Our target is a HEPN domain protein: MDKEMQELLKYRFDRAVETLEVAKELYASGKFRDSNNRSYYAAFYAIKAIYTIRGLDFKKHKTLLANFNKEYVATEIFPREIGRKISTLALIREQSDYNDFYMASKQESQQQVEIAEELITLVREYLNKEGYIV

Our starting binder is a nanobody, numbered sequentially along its chain: EVQLVESGGGLVQPGRSLTLSCAASGFTSSIRFMTWYRQAPGKQRELVAFILSGQIYYADSVKGRFTISRDNAKNSIYLQMNSLRPEDTALYYCAAKHRGYLSFLGEYDYWGQGTQVTVSS

Folding the sequences together gives this model.
Amino acid sequence: MDKEMQELLKYRFDRAVETLEVAKELYASGKFRDSNNRSYYAAFYAIKAIYTIRGLDFKKHKTLLANFNKEYVATEIFPREIGRKISTLALIREQSDYNDFYMASKQESQQQVEIAEELITLVREYLNKEGYIV
Amino acid sequence: EVQLVESGGGLVQPGRSLTLSCAASGFTSSIRFMTWYRQAPGKQRELVAFILSGQIYYADSVKGRFTISRDNAKNSIYLQMNSLRPEDTALYYCAAKHRGYLSFLGEYDYWGQGTQVTVSS
């Protein structure tokens, strides 16, 4: 196991976990639009951590998500339904950030937090199965 | 046990500045989340700002005027409050959580007693 790879991977994965904690605090404080933003980024950072193994760093969100869906979801390395859940996270984040008329609800924001946590759990399990400590 | 002590409150004129401090003492090595809240008389407690590992949030009402910072060596957070308005008048509280607490409801482990900020002509 490459020690430097393990340290970088854990650093990047820990960012996803910390971002989920921020999403939960914003949700608990009734800041639903901000919580939706952080739930999306928690998922985004978790997916970026996977690509650390392969030495890849996709800068553009659409590129990262498209490659993850193609390589990890369509191949059923991750459950296929997670792909639709990630698409929902991205849509809800976009509406929350850029649509002044979008009404972010408590129930909706709770669902986004739950999706982000589910994804982080799956990523942890995947990375652990691949021999990484996270 | 962790204790939080706020300081720096006072009476100031509109447009002036104050810096609030919150010092944590006791077993602080695992404190991860530190937050400022405020509560005006007759109103519900309002989230002002928090900091977690460099991720910072500001309530819309203070964004651009208030700055939160953390000094890990002193186990302290600060709230620099610029361009103060009468609407900022409140008792300001510091709150903190231990590392690894992932409760969905976000309850804090520790609360300070608060420091009063009054902004009036």

Every structure and every effect on binding here is a computed best guess, and none has been measured.

## Candidate 1: Y57D

We begin in the binder's CDR2, where Tyr57 rests against the target's Leu26, Lys31 and Asp34 and hydrogen-bonds to Asp34. Against the starting design, our first incumbent, Y57D likely loses on binding by a wide margin.

The variant cannot be placed reliably on the target. Presumably aspartate gives up the ring's packing and brings a negative charge toward Asp34.

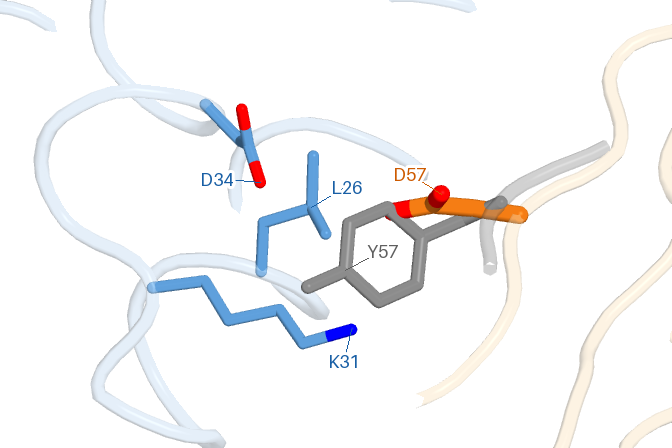
Y57D beside Leu26, Lys31 and Asp34, with the old side chain gray, the new one orange and target residues blue. The close-ups each come from a single predicted structure, whose polar contacts are dashed; the discussion ignores those that don't recur across predictions.

## Candidate 2: L102G/F104N

Now take two CDR3 replacements together. Leu102 only grazes target Lys24, and Phe104 has no lasting contact. Following L102G/F104N, predicted binding is enhanced, and this becomes the incumbent.

Gly102 still grazes Lys24 and Asn104 finds no partner, so the contacts don't explain the gain, and we can credit neither replacement alone.

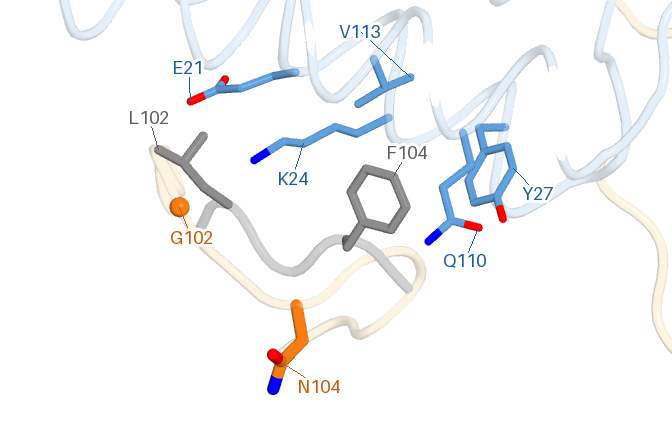
L102G/F104N with target Glu21, Lys24, Tyr27, Gln110 and Val113.

## Candidate 3: R99K

Arg99 in CDR3 forms a salt bridge with target Asp14 but also sits near the target's positive Lys10. If you make R99K, predicted binding stays about the same, so the incumbent stands.

Lysine just brushes target Glu18 and Glu21, and binder Tyr101 loses a backbone hydrogen bond to Glu21. Arginine's salt bridge seems to bring little net benefit.

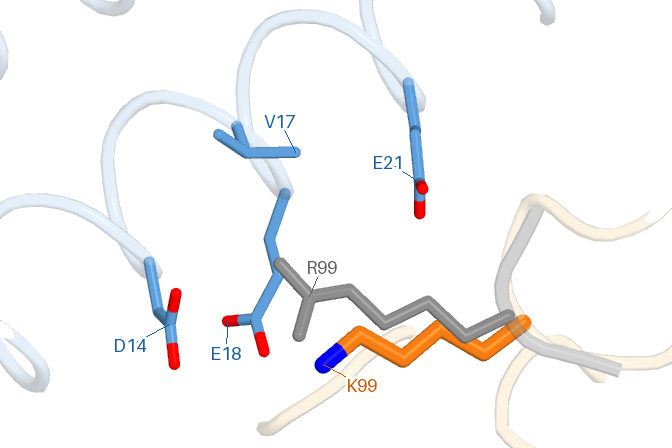
R99K with target Asp14, Val17, Glu18 and Glu21.

## Candidate 4: Y57A/L105V

Binder Tyr57 lies against target Leu26, Lys31 and Asp34, while Leu105 in CDR3 meets target Lys24 and Tyr27. The Y57A/L105V variant is predicted to bind far less tightly than the incumbent, and we leave it.

There is no trustworthy bound arrangement to inspect. Losing the tyrosine ring would fit what we saw with Y57D, but the shorter valine may contribute too.

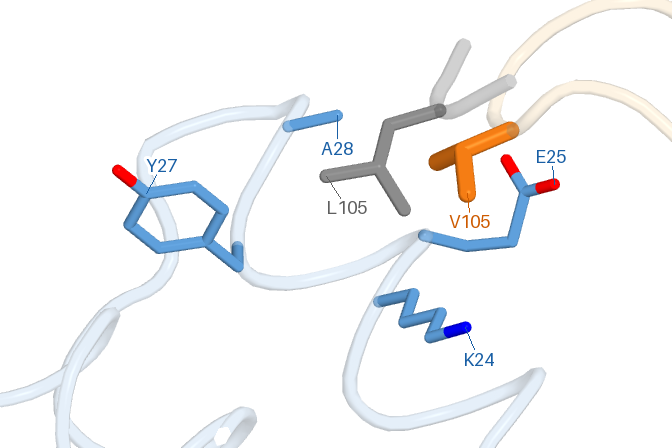
L105V with target Lys24, Glu25, Tyr27 and Ala28.

## Candidate 5: Q55L

Gln55 in CDR2 hydrogen-bonds to the target's Thr19 and Arg38 and leans on its Val22. According to the model, Q55L decreases binding, so glutamine stays.

Where this variant sits is uncertain. Leucine is similar in size, but its side chain cannot make either hydrogen bond, which is probably the cost.

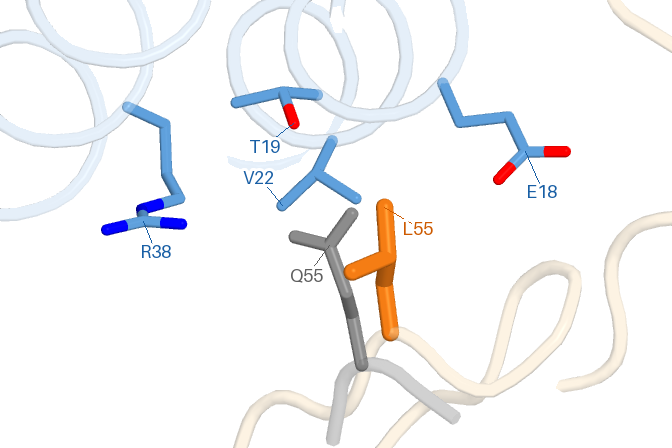
Q55L with target Glu18, Thr19, Val22 and Arg38.

## Candidate 6: R99V

Back to binder Arg99, paired with target Asp14 and close to target Lys10. Against the incumbent, R99V likely wins on binding, and we carry it forward.

Valine nestles against target Glu18. Binder Phe33 gains packing with target Glu21, and binder Lys97 a salt bridge to it, while binder Tyr101 trades its backbone bond to Glu21 for packing on target Thr121. A compact nonpolar side chain may let its neighbours settle better than either long, positive one does.

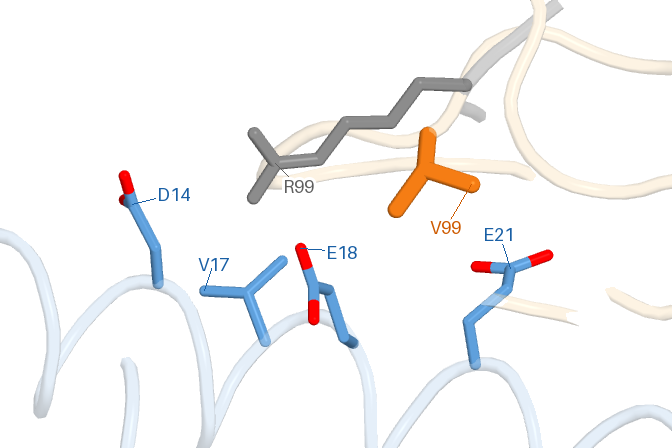
R99V with target Asp14, Val17, Glu18 and Glu21.

## Candidate 7: S53N

Ser53 in CDR2 hydrogen-bonds to target Glu18. Following S53N, predicted binding is essentially unaltered, and we keep serine.

Asparagine preserves that bond, packs against Glu18 and adds a backbone hydrogen bond with target Arg15. Apparently the bond both residues make is enough.

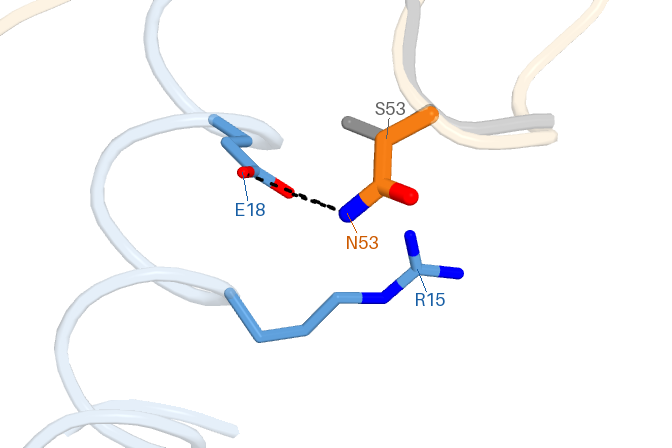
S53N with target Arg15 and Glu18.

## Candidate 8: G54E

Next door, binder Gly54 has no consistent contact with the target. If you make G54E, predicted binding goes up, giving us a new incumbent.

Glutamate forms a salt bridge with target Arg15, which glycine has no side chain to reach. That pairing seems to outweigh the packing lost between binder Leu52 and target Val22.

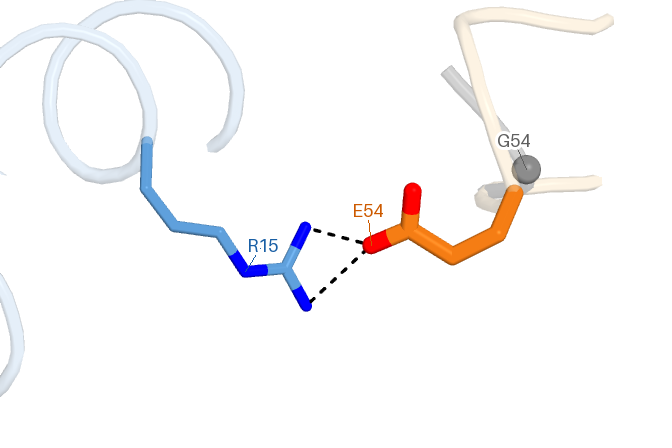
G54E with target Arg15.

## Candidate 9: L105F

In this incumbent, binder Leu105 rests on target Lys24. The L105F variant is expected to bind about as tightly, so leucine remains.

The ring spreads across target Lys24, Tyr27 and Val113. Notice that touching more residues brings no clear gain; perhaps leucine already supplies the packing that matters.

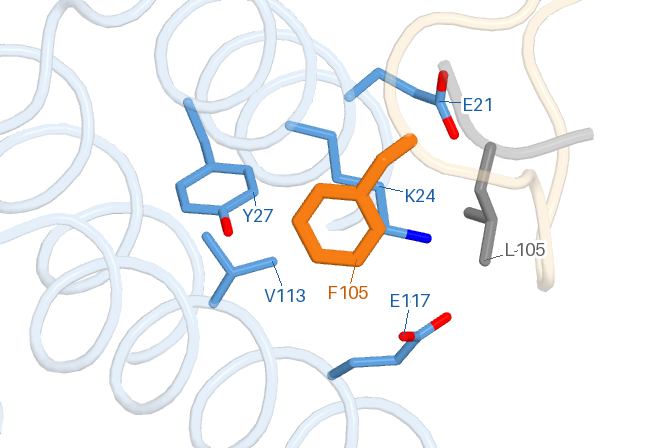
L105F with target Lys24, Tyr27 and Val113.

## Candidate 10: N104K

Asn104 in CDR3 has no regular partner on the target. According to the model, N104K leaves binding about where it is, and we keep asparagine.

Lysine finds no partner either, which suggests this side chain lies outside the interface.

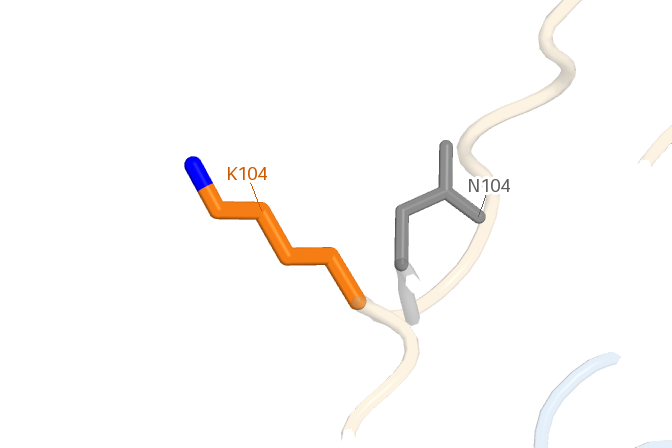
N104K, with no target residue near enough to draw.

## Candidate 11: F50N

Phe50 in CDR2 covers the target's Val22, Glu25 and Leu26. Against the incumbent, F50N likely loses on binding and is set aside.

Asparagine only skims Glu25 and Leu26. Binder Leu52 regains Val22 and binder Tyr57 hydrogen-bonds to target Asp34, but these apparently cannot replace a broad ring over a largely hydrophobic patch of helix.

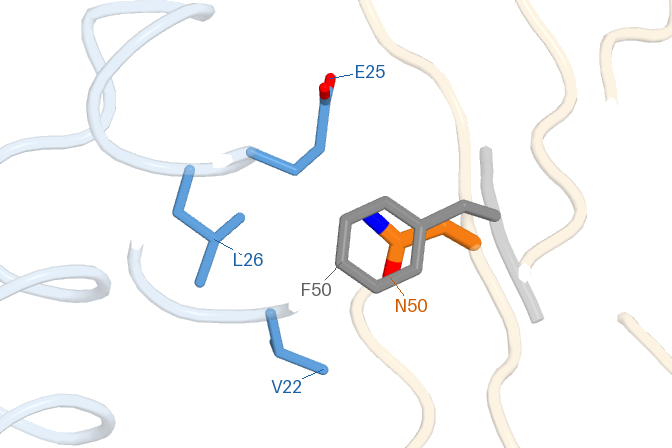
F50N with target Val22, Glu25 and Leu26.

## Candidate 12: Y101L

Tyr101 in CDR3 packs against the target's Ile120 and Arg124 and hydrogen-bonds to its Thr121. Following Y101L, computed binding is enhanced, and this is our new incumbent.

Leucine gives up the hydrogen bond, keeps both packing partners and adds target Val17. Elsewhere, binder Arg32 gains packing with target Glu18, and binder Lys97 packs against target Glu21 and bridges to Glu25. An aliphatic side chain plausibly fits better between Val17 and Ile120.

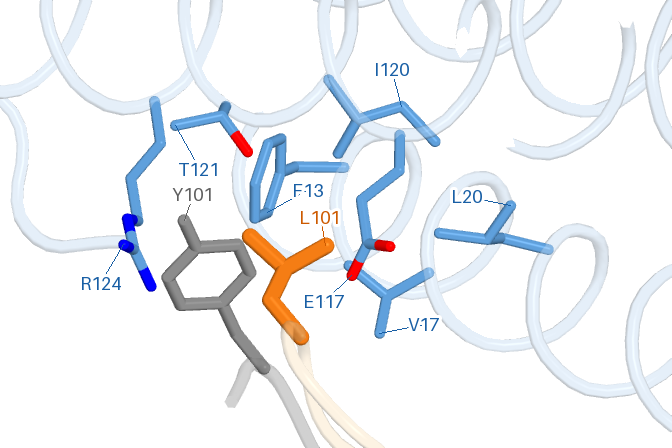
Y101L with target Val17, Ile120, Thr121 and Arg124.

## Candidate 13: L101I/S103D

Binder Leu101 now touches target Val17, Ile120 and Arg124. Binder Ser103 hydrogen-bonds to target Glu21 and Lys24, with a backbone bond to Lys24 too. If you make L101I/S103D, predicted binding goes down, so neither is kept.

Isoleucine retains leucine's partners and adds target Glu117. Aspartate keeps only the backbone bond and puts a negative charge beside Glu21. That makes it the likelier cause, although the two replacements are never separated.

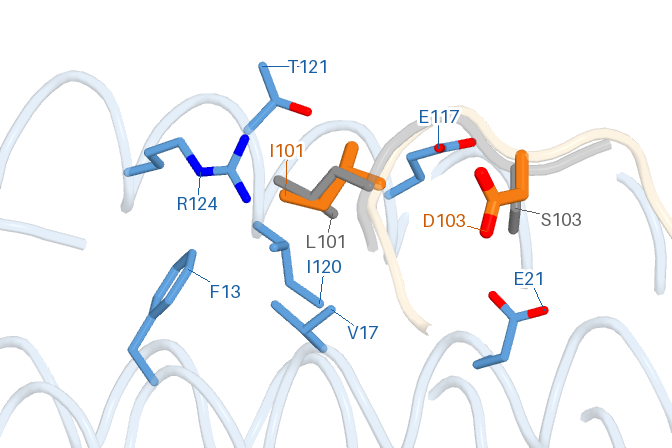
L101I/S103D with target Val17, Glu21, Glu117, Ile120 and Arg124.

## Candidate 14: K97H

Lys97 in CDR3 lies along target Glu21 and forms salt bridges with it and with target Glu25. The K97H variant is predicted to bind less tightly than the incumbent, so lysine stays.

Histidine hardly reaches Glu21. Shorter and mostly uncharged at neutral pH, it is probably a poor match for this acidic pair.

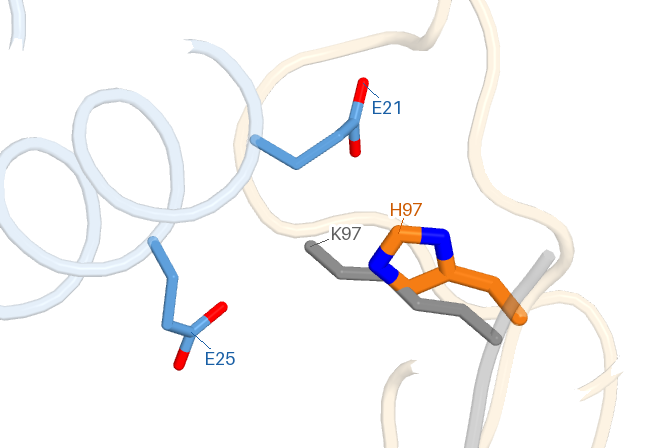
K97H with target Glu21 and Glu25.

## Candidate 15: R32K

Over in CDR1, Arg32 packs against target Glu18 and forms a salt bridge with it. According to the model, R32K leaves binding largely unaffected, and the incumbent stands.

Lysine keeps the bridge, and binder Val99 picks up target Glu21. Either positive side chain appears to serve.

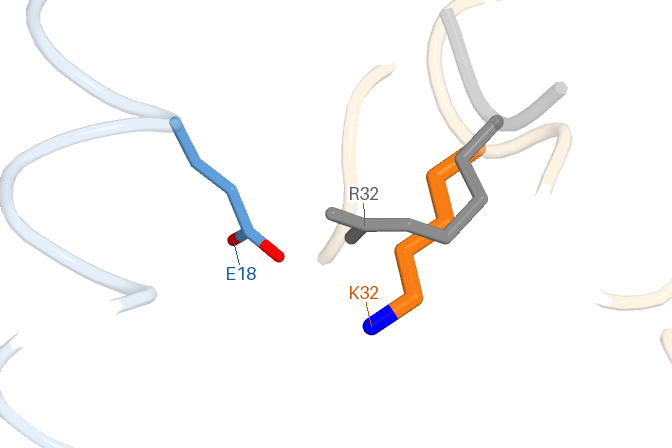
R32K with target Glu18.

## Candidate 16: Q55Y

Recall that binder Gln55 hydrogen-bonds to target Thr19 and Arg38 and touches target Val22. Against the incumbent, Q55Y likely loses on binding, and we retain glutamine.

Tyrosine lies against Val22 and Arg38, and binder Val99 gains target Glu21, but both hydrogen bonds disappear. Together with Q55L, this suggests that packing cannot stand in for the amide.

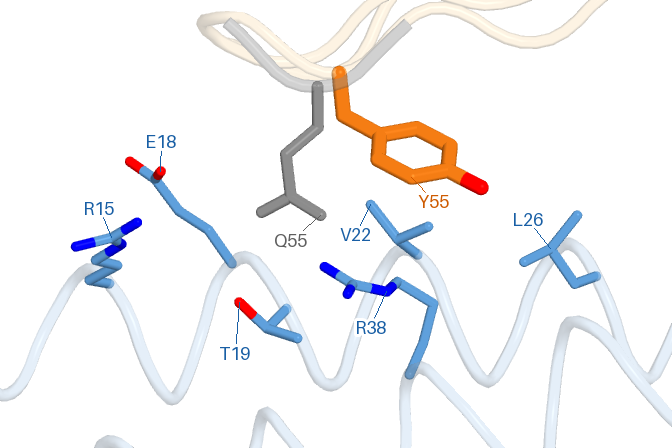
Q55Y with target Thr19, Val22 and Arg38.

## Candidate 17: Y108T

Tyr108 in CDR3 both rests on target Glu25 and hydrogen-bonds to it. Following Y108T, modelled binding is enhanced, and the variant becomes the incumbent.

Threonine has no lasting target contact, and binder Lys97 loses its packing and salt bridge with target Glu21. Meanwhile, binder Val99 gains Glu21 and binder Leu105 gains target Gln110. Perhaps the loop settles more comfortably, but the contacts alone don't explain it.

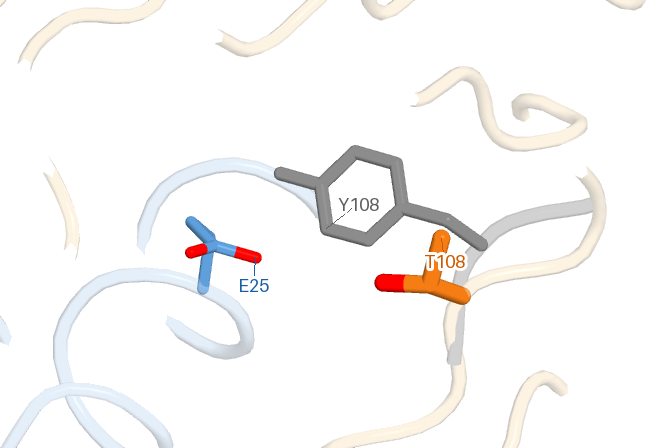
Y108T with target Glu25.

## Candidate 18: H98K

His98 in CDR3 makes only glancing contact with target Glu21. If you make H98K, predicted binding stays put, and so does the incumbent.

Lysine's contact is just as faint, so its charge probably sits too far away to help.

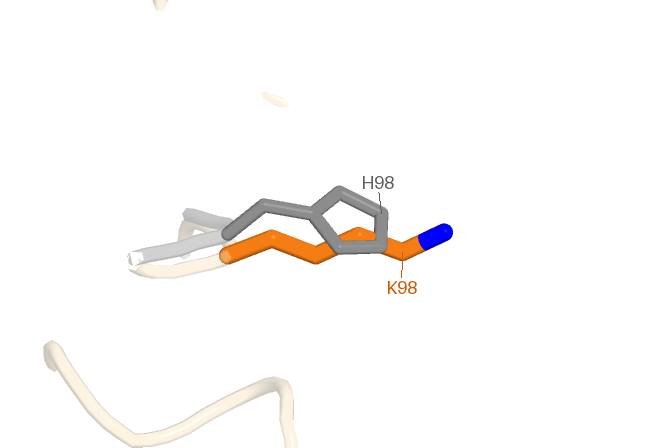
H98K, with no target residue close enough to show.

## What the target wants

The best design overall carries G54E/R99V/Y101L/L102G/F104N/Y108T and is predicted to bind far better than the start.

Here is its sequence: EVQLVESGGGLVQPGRSLTLSCAASGFTSSIRFMTWYRQAPGKQRELVAFILSEQIYYADSVKGRFTISRDNAKNSIYLQMNSLRPEDTALYYCAAKHVGLGSNLGETDYWGQGTQVTVSS

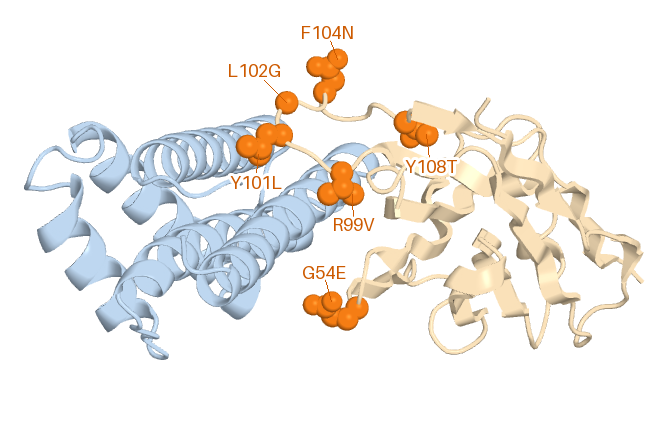
The whole final complex, with the target pale blue, the binder pale orange and side chains that differ from the start as orange spheres.

So what do the predictions favor? First, matched charges along the target's helical face: a positive residue at binder position 32 for target Glu18, lysine at 97 for target Glu25, and glutamate at 54 for target Arg15. They also favor neutral hydrogen-bonding groups: binder Gln55 for target Thr19 and Arg38, serine or asparagine at 53 for Glu18, and probably binder Ser103 for target Glu21 and Lys24.

For packing, they favor rings at binder positions 50 and 57, which join binder Phe33 in covering the target around Val22 and Leu26. In CDR3 they prefer valine at 99 and leucine at 101, the latter against target Val17, Ile120 and Arg124. Position 105 accepts leucine or phenylalanine, 108 does better with threonine than tyrosine, and 98 and 104 gain nothing from lysine.

Finally, the predictions argue against removing the binder's rings at 50 or 57, trading the amide at 55 for bulk, weakening the charge at 97 and, more tentatively, placing an acid at 103 beside the target's Glu21.